# An antibody Fv against ribosomal protein bS20

The target is small ribosomal subunit protein bS20 from an unclassified member of the Elusimicrobiota.

Target sequence: MAKLKTGRHTGSLKQARKSKRQQKFNRNVKFNIRVAIKTLRKAVTDKNTEAIKKALSEAVSKIDKAAKHNIFHPNASNRKKSQMMRLASGASK

Starting Fv, numbered sequentially along each chain: VH: QVKLVESGGGVVQPGRSLRLSCEASGFLFYFFDMHWVRQAPGKGLEWVAVIKYGEDKKYYADSVKGRFTISRDNSKNTVFMQMDSLRAEDTAVYYCHRTLPYNAPEFDYWGQGTLVTVSS VL: DIQMTQSPSTLSASVGDRVTITCRASQSISSNLAWYQQKAGKAPKLLIYKASSLLSGVPSRFSGSGSETDFTLTISSLQPDDVATYYCQQDYSSRWTFGQGTKVEIK

Modelled complex:
């Protein structure tokens, strides 16, 4: 009677599917950050203070989400937020 | 032009109250942390308080906690400090000081200061 | 709170001398230390942040070093324009503290 090996490939496939879902999630989080940064740059170019406040708040929130989910190291998150604050402040010229 | 202009200093007796104001102009006030730092005559710098941008988080030095209250009005680009139960050791020049959050030190800026004298 | 102890309290040196100011924290603050310069009658100016990073426009004769608890500000060749009081300040905590200050004078 042949030895049954049921279950082992199921565990490997389950891990592969989780890893793929995590990679997709991470890409989506990073994409949403890039969109928020683009919105912020537009608002700064337009010198629209209320749009700047809104876009900055969104960008900081999304960067914090990336740090919470370990997509960014806390130090990298802080550097990214520093860049956003410099951009939003409009004083860097 | 960036400006921070402190006002509200003066001479008061111990136990009295005083309210300091710092008017900001020439920058997007909302995005900055605002501090008070004091310096007694002939003495060193002492940090007093901060109000963070956004959600109004506040921190105080132990020497003033419970007696001083920092606040801000973003519509008037103004930071305040209500000073209650004043003591002689509170005598100092009080500086309004802005910083950009997340370690952006090139935006570090100080006002000219306002003198508070607490004497009997 | 984190206490910051500077030494010396007063330092007198000649133009061109190397000047060293030390600052010790009562606990580890990693590299979260700033150096300020204050000239008589003026508000302080930030020189150095993160222990060793010079602010743009600060002369290269200024340098900072150290980490954890022991920090040093060095002026490699003292100039008359450097006559001032220097303060270290920790920003490791949201509740900042300054050192007592070091007054630098020219002989």
């Amino acid at each position: 009677m042949a030895k049954l090996k049921t279950g082992r490939h199921t565990g490997s496939l389950k891990q592969a599917r989780k890893s793929k879902r995590q990679q997709k999630f991470n890409r989506n989080v990073k994409f949403n950050i890039r969109v928020a940064i683009k919105t912020l740059r537009k608002a700064v170019t337009d010198k629209n203070t209320e749009a700047i406040k809104k876009a900055l708040s969104e960008a900081v929130s999304k960067i914090d989400k990336a740090a919470k989910h370990n997509i960014f190291h806390p130090n990298a998150s802080n550097r990214k937020k520093s860049q956003m604050m410099r951009l939003a402040s409009g004083a860097s010229k | 032009q960036v400006k921070l202009v402190e006002s509200g200093g003066g001479v008061v007796q111990p136990g009295r109250s005083l309210r300091l104001s710092c008017e900001a102009s020439g920058f997007l006030f909302y995005f900055f942390d605002m501090h008070w730092v004091r310096q007694a005559p002939g003495k060193g710098l002492e940090w007093v308080a901060v109000i963070k941008y956004g959600e109004d988080k506040k921190y105080y030095a132990d020497s003033v906690k419970g007696r001083f209250t920092i606040s801000r009005d973003n519509s008037k680009n103004t930071v305040f400090m209500q000073m209650d139960s004043l003591r002689a050791e509170d005598t100092a020049v009080y500086y309004c000081h802005r910083t950009l959050p997340y370690n952006a030190p090139e935006f570090d800026y100080w006002g000219q200061g306002t003198l508070v004298t607490v004497s009997s | 709170d984190i206490q910051m102890t500077q030494s010396p309290s007063t330092l007198s040196a000649s133009v061109g001398d190397r000047v060293t100011i030390t600052c010790r924290a009562s606990q580890s603050i990693s590299s979260n230390l700033a150096w300020y310069q204050q000239k008589a009658g003026k508000a302080p100016k930030l020189l150095i942040y993160k222990a060793s990073s010079l602010l743009s426009g600060v002369p290269s004769r200024f340098s900072g070093s150290g980490s954890e608890t022991d920090f040093t500000l060095t002026i490699s060749s003292l100039q008359p324009d450097d006559v001032a009081t220097y303060y270290c300040q920790q920003d490791y905590s949201s509740r900042w503290t300054f050192g007592q200050g070091t007054k630098v004078e020219i002989k």

All structures and binding effects here are computed predictions, not measurements.

## The heavy-chain loops and the target's helices

We begin with heavy-chain F31→E + L100→I. F31, in CDR-H1, lies against target I52, K53, L56, M85 and A88, while L100, in CDR-H3, touches target M85 and R86. For this variant, binding probably deteriorates sharply, and no reliable pose emerges. A carboxylate on such a greasy patch is a plausible cause, though the isoleucine may contribute.

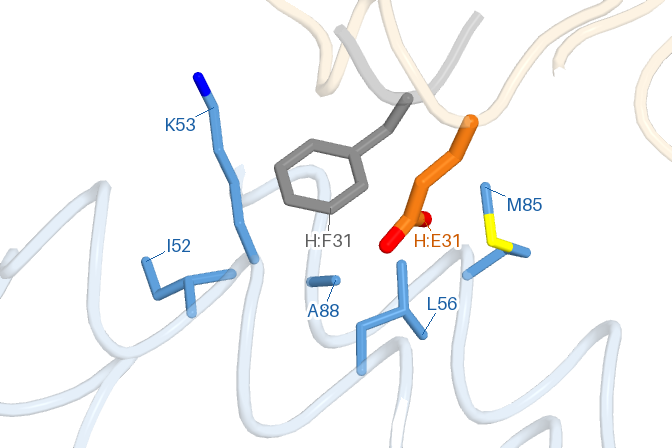
Heavy-chain F31→E overlaid on the earlier pose, with the old side chain gray, the new one orange, and target I52, K53, L56, M85 and A88 blue. Only one of the repeated predictions is pictured each time, with dashes for its possible hydrogen bonds; only those that persist from model to model count as bonds in the text.

The next step is heavy-chain Y53→V + F107→E. Y53, in CDR-H2, rests on target M85, and F107, in CDR-H3, on target R86, A91 and S92. The verdict is a probable large impairment, with the docking uncertain. Whatever a glutamate might offer that arginine, it seems not to repay the loss of two aromatic rings.

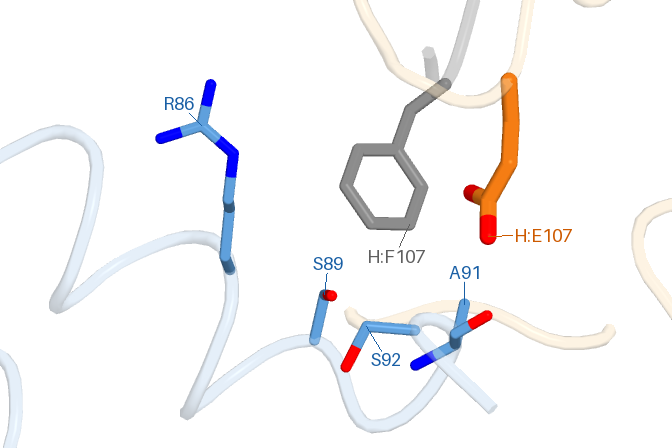
Heavy-chain F107→E overlaid on the earlier pose, with target R86, S89, A91 and S92.

Heavy-chain L28→T + N103→K changes a CDR-H1 leucine touching target S89 and a CDR-H3 asparagine with no regular partner. Predicted binding goes far down, and the new contacts cannot be assigned. The target is very basic, so the added lysine may be repelled.

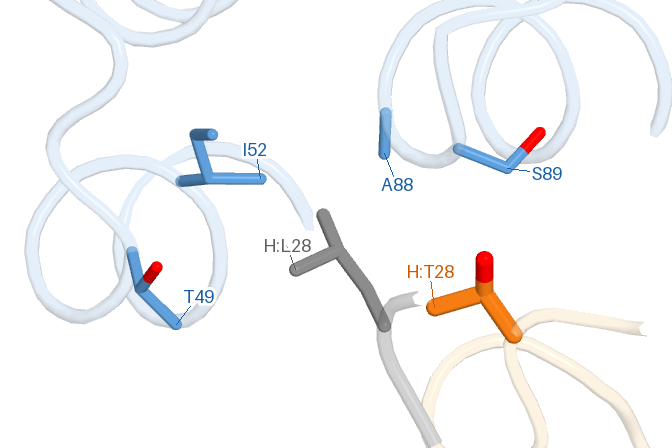
Heavy-chain L28→T with target T49, I52, A88 and S89.

In heavy-chain Y30→K + A104→K, the outgoing CDR-H1 tyrosine leans on target K53, and the CDR-H3 alanine grazes target S82 and R86. Binding probably deteriorates badly, without a dependable pose. Repulsion is again a reasonable guess, since both positions lie near basic target residues.

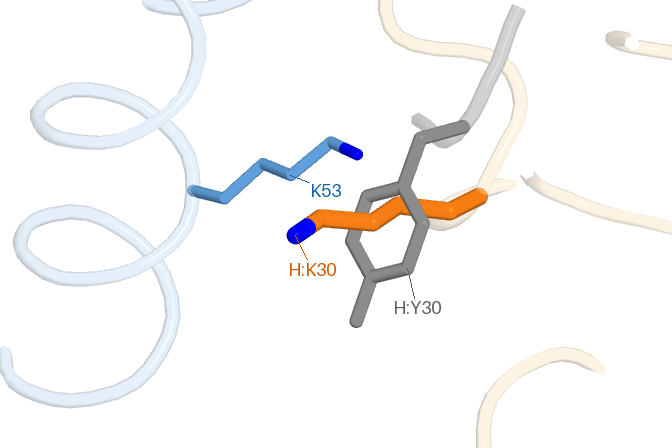
Heavy-chain Y30→K overlaid on the earlier pose, with target K53.

Heavy-chain F29→I + L100→S pairs a CDR-H1 position lacking lasting target contact with the leucine on target M85 and R86. Severe impairment is probable, and the complex is poorly defined. Serine would give up hydrophobic contact, while F29 may help shape its own loop.

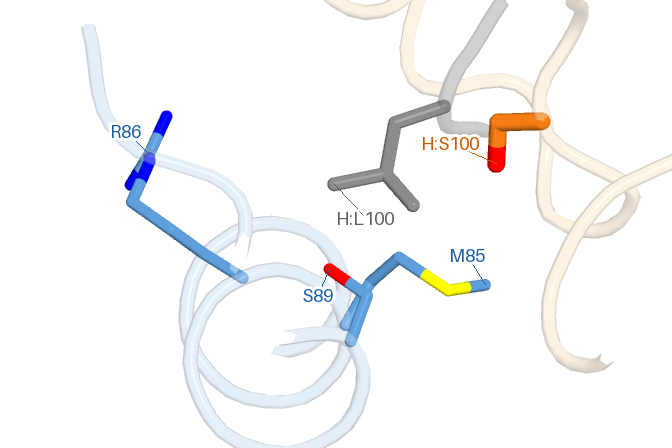
Heavy-chain L100→S with target M85, R86 and S89.

Heavy-chain Y30→N alone replaces the ring beside target K53. Predicted binding drops steeply, leaving no clear pose, and the starting design remains the incumbent. Since even a neutral replacement fares badly, I infer that the ring matters, perhaps as a surface for the lysine's aliphatic stem.

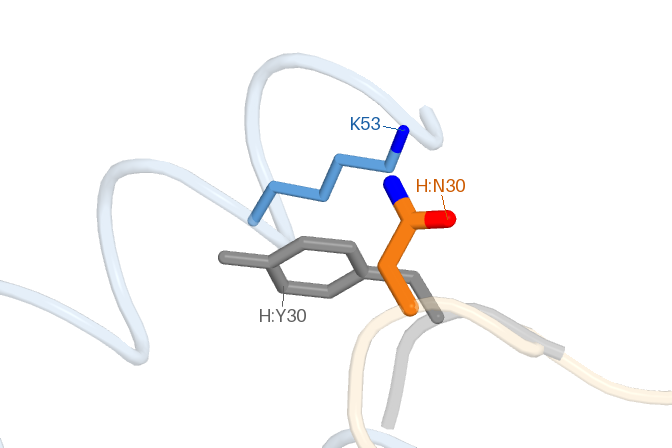
Heavy-chain Y30→N overlaid on the earlier pose, with target K53.

## Around target S82, M85 and R86

Next comes heavy-chain D33→N + A104→P. D33, in CDR-H1, has no consistent target contact, and A104 only brushes target S82 and R86. For this variant, binding probably improves, and it becomes the incumbent.

Neither new residue holds on to the target. Instead, heavy-chain N103 now settles against target S82 and hydrogen-bonds to its side chain and backbone, while heavy-chain E106 loses its salt bridge to target R86. Proline may brace CDR-H3 so as to present N103, but its effect cannot be separated from that of D33→N.

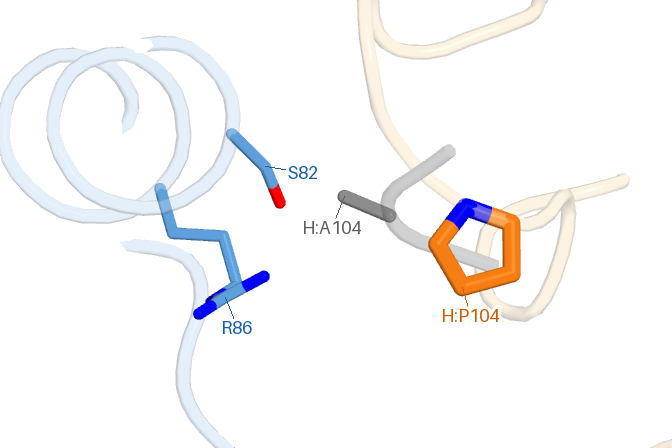
Heavy-chain A104→P with target S82 and R86.

Heavy-chain Y53→D + L100→G alters two residues on target M85, the leucine also reaching target R86. The result is a probable major impairment, with no trustworthy placement. Both substitutions would strip nonpolar surface from around the methionine.

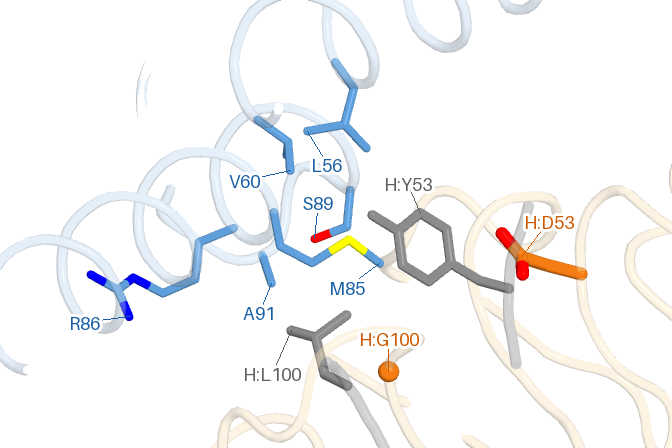
Heavy-chain Y53→D + L100→G with target L56, V60, M85, R86, S89 and A91.

Heavy-chain Y102→E + F107→A stays within CDR-H3. Y102 lies along target K81, S82 and M85, its backbone hydrogen-bonded to that serine, and F107 now touches target A91. Predicted binding falls a long way, and the pose is unresolved. As before, an acid near basic target residues appears not to make up for lost aromatic packing.

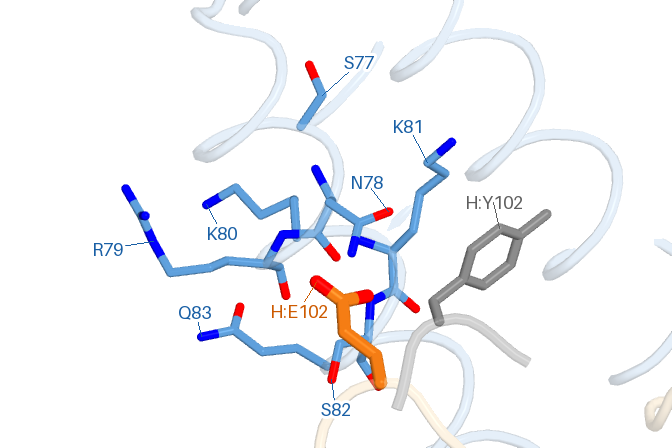
Heavy-chain Y102→E overlaid on the earlier pose, with target S77 through Q83.

Heavy-chain N103→L replaces an amide that touches and hydrogen-bonds to both target S82 and R86. Binding probably deteriorates greatly. The leucine still fits against target S82, M85 and R86 but makes no hydrogen bonds, and heavy-chain L100 shifts from target R86 to S89. This position seems to need polar interactions, which filling the space does not replace.

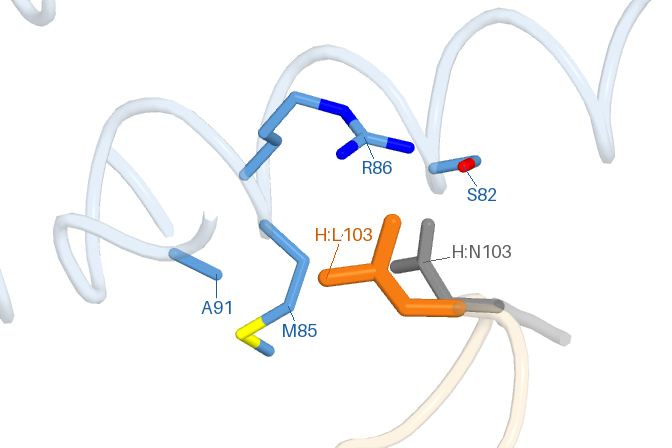
Heavy-chain N103→L with target S82, M85, R86 and A91.

Heavy-chain F31→L exchanges the ring spanning target I52, K53, L56, M85, A88 and S89 for a smaller hydrophobe. Impairment is probable, though less drastic. Leucine keeps target M85, A88 and S89 but lets go of I52, K53 and L56. Heavy-chain Y53 also comes off target M85, and heavy-chain N103 loses its packing against target R86. Phenylalanine apparently has the reach to bridge two helical segments, where leucine covers only one.

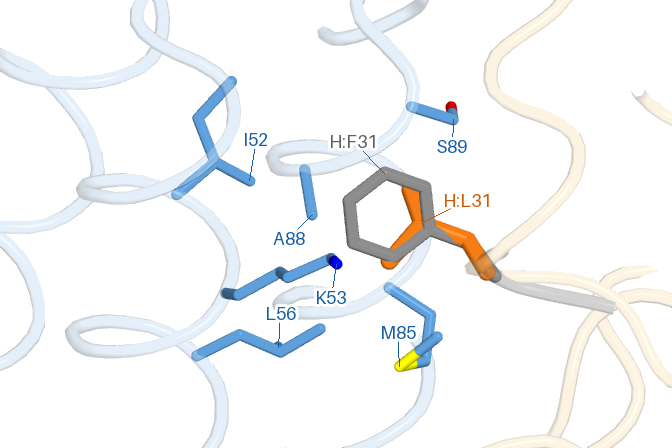
Heavy-chain F31→L with target I52, K53, L56, M85, A88 and S89.

Heavy-chain Y30→W + N103→H enlarges both the ring on target K53 and the hydrogen-bonding partner of target S82 and R86. Predicted binding goes sharply down, with no settled pose. The two positions stay aromatic and polar respectively, so shape likely matters at one or both.

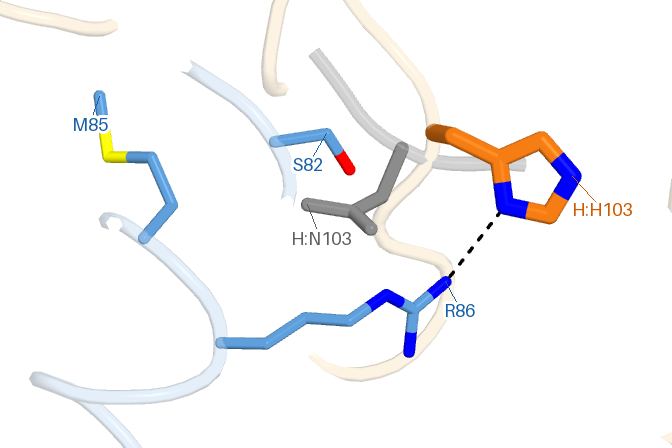
Heavy-chain N103→H with target S82, M85 and R86.

## The rim at the target's C-terminal end

Light-chain L55→Q changes a CDR-L2 residue with no persistent target contact. Binding probably improves, and the substitution is carried forward. The glutamine just skims target K93, and heavy-chain N103 loses its hydrogen bond to the backbone of target S82. A polar group may suit this charged edge, but the contacts do not really explain the gain.

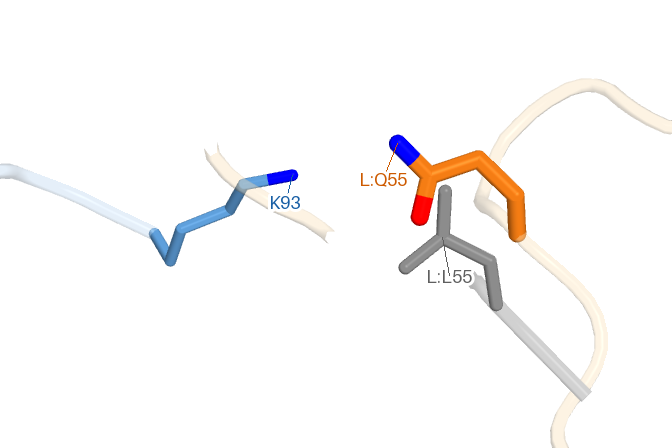
Light-chain L55→Q with target K93.

Heavy-chain L28→N + D56→G replaces the leucine on target S89 and a CDR-H2 aspartate without a stable target partner. This is a probable improvement, and both substitutions join the incumbent. N28 keeps the contact with target S89 and adds a hydrogen bond to its backbone, while G56 stays unengaged. Backbone carbonyls are often free near a helix's end, which would suit an amide, though the glycine may also contribute.

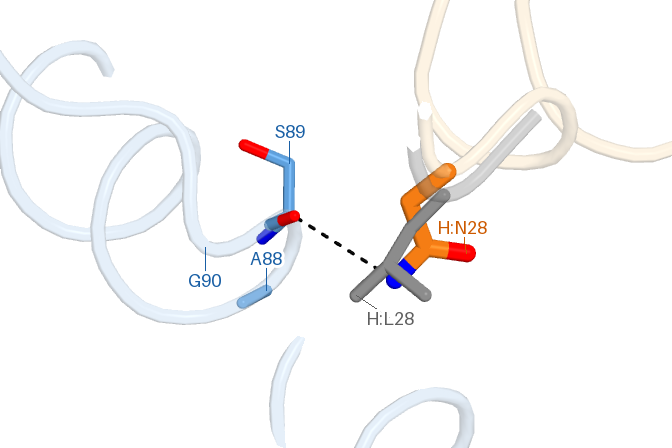
Heavy-chain L28→N with target A88, S89 and G90.

## CDR-H1 and CDR-H3 along the M85 helix

Heavy-chain N28→W + Y102→I replaces that amide on target S89 and the ring on target K81, S82 and M85. Predicted binding falls heavily, and the Fv cannot be placed with confidence. Losing the amide's hydrogen bond, the tyrosine's broad face or both could account for it.

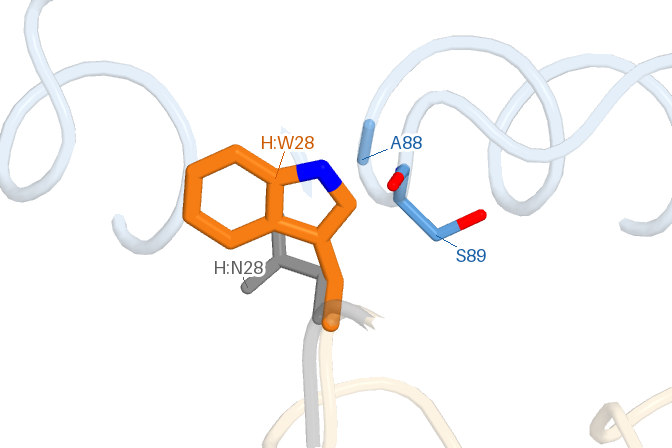
Heavy-chain N28→W overlaid on the earlier pose, with target A88 and S89.

Heavy-chain Y102→V + N103→G shortens the same tyrosine and its neighbour, which hydrogen-bonds to target S82 and R86. Binding probably deteriorates severely, with no credible pose to inspect. I suspect the loop loses both packing and polar anchoring, and glycine may loosen it further.

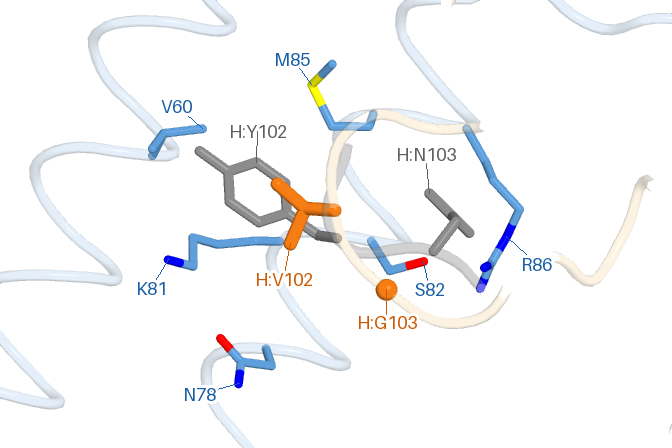
Heavy-chain Y102→V + N103→G with target V60, N78, K81, S82, M85 and R86.

Heavy-chain F31→L + L100→F swaps side chains between the position bridging target L56 and M85 and the one on target M85 and R86. A large impairment is probable, and the binding geometry is uncertain. F31→L alone costs less on an earlier incumbent, which suggests that the larger ring at position 100 adds a penalty, perhaps through crowding.

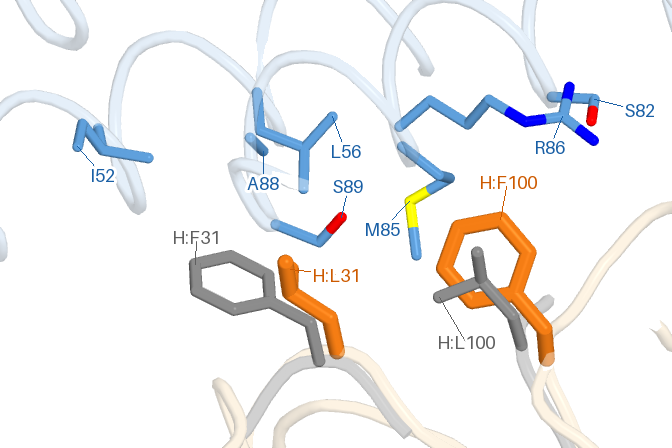
Heavy-chain F31→L + L100→F with target I52, L56, S82, M85, R86, A88 and S89.

## The whole interface

The best design carries heavy-chain L28→N + D33→N + D56→G + A104→P and light-chain L55→Q. It is predicted to bind far better than the start, in a well-defined pose.

Final sequence: VH: QVKLVESGGGVVQPGRSLRLSCEASGFNFYFFNMHWVRQAPGKGLEWVAVIKYGEGKKYYADSVKGRFTISRDNSKNTVFMQMDSLRAEDTAVYYCHRTLPYNPPEFDYWGQGTLVTVSS VL: DIQMTQSPSTLSASVGDRVTITCRASQSISSNLAWYQQKAGKAPKLLIYKASSLQSGVPSRFSGSGSETDFTLTISSLQPDDVATYYCQQDYSSRWTFGQGTKVEIK

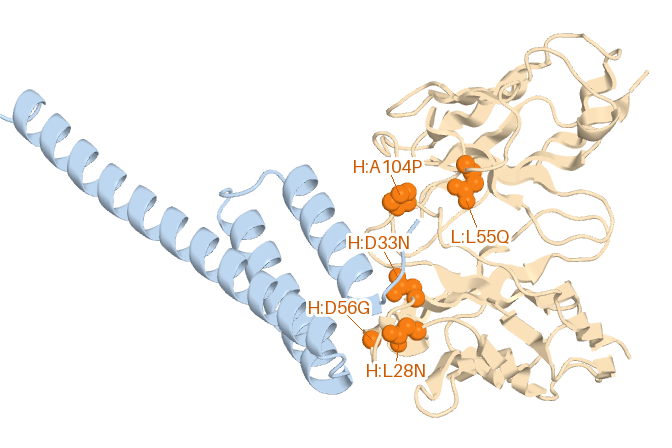
The final complex, with the target pale blue, the binder pale orange and side chains that differ from the start as orange spheres.

The predictions favor a hydrophobic collar around target M85, built from heavy-chain F31, Y53, L100, P101 and Y102, with heavy-chain F107 on target R86, A91 and S92. Single substitutions make the clearest case for three heavy-chain residues: phenylalanine at 31 to span the helices, tyrosine at 30 against target K53, and asparagine at 103 to hydrogen-bond with target S82 and R86. Support for leucine at heavy-chain 100 and aromatics at 53, 102 and 107 comes only from paired substitutions, and P101 is untested.

At the rim, the predictions favor neutral amides at heavy-chain 28 and light-chain 55. Heavy-chain N33, G56 and P104 accompany predicted gains without steadily touching the target. They disfavor shrinking the contact rings, trading them for charges, reshaping heavy-chain L100, or placing lysines near this basic surface.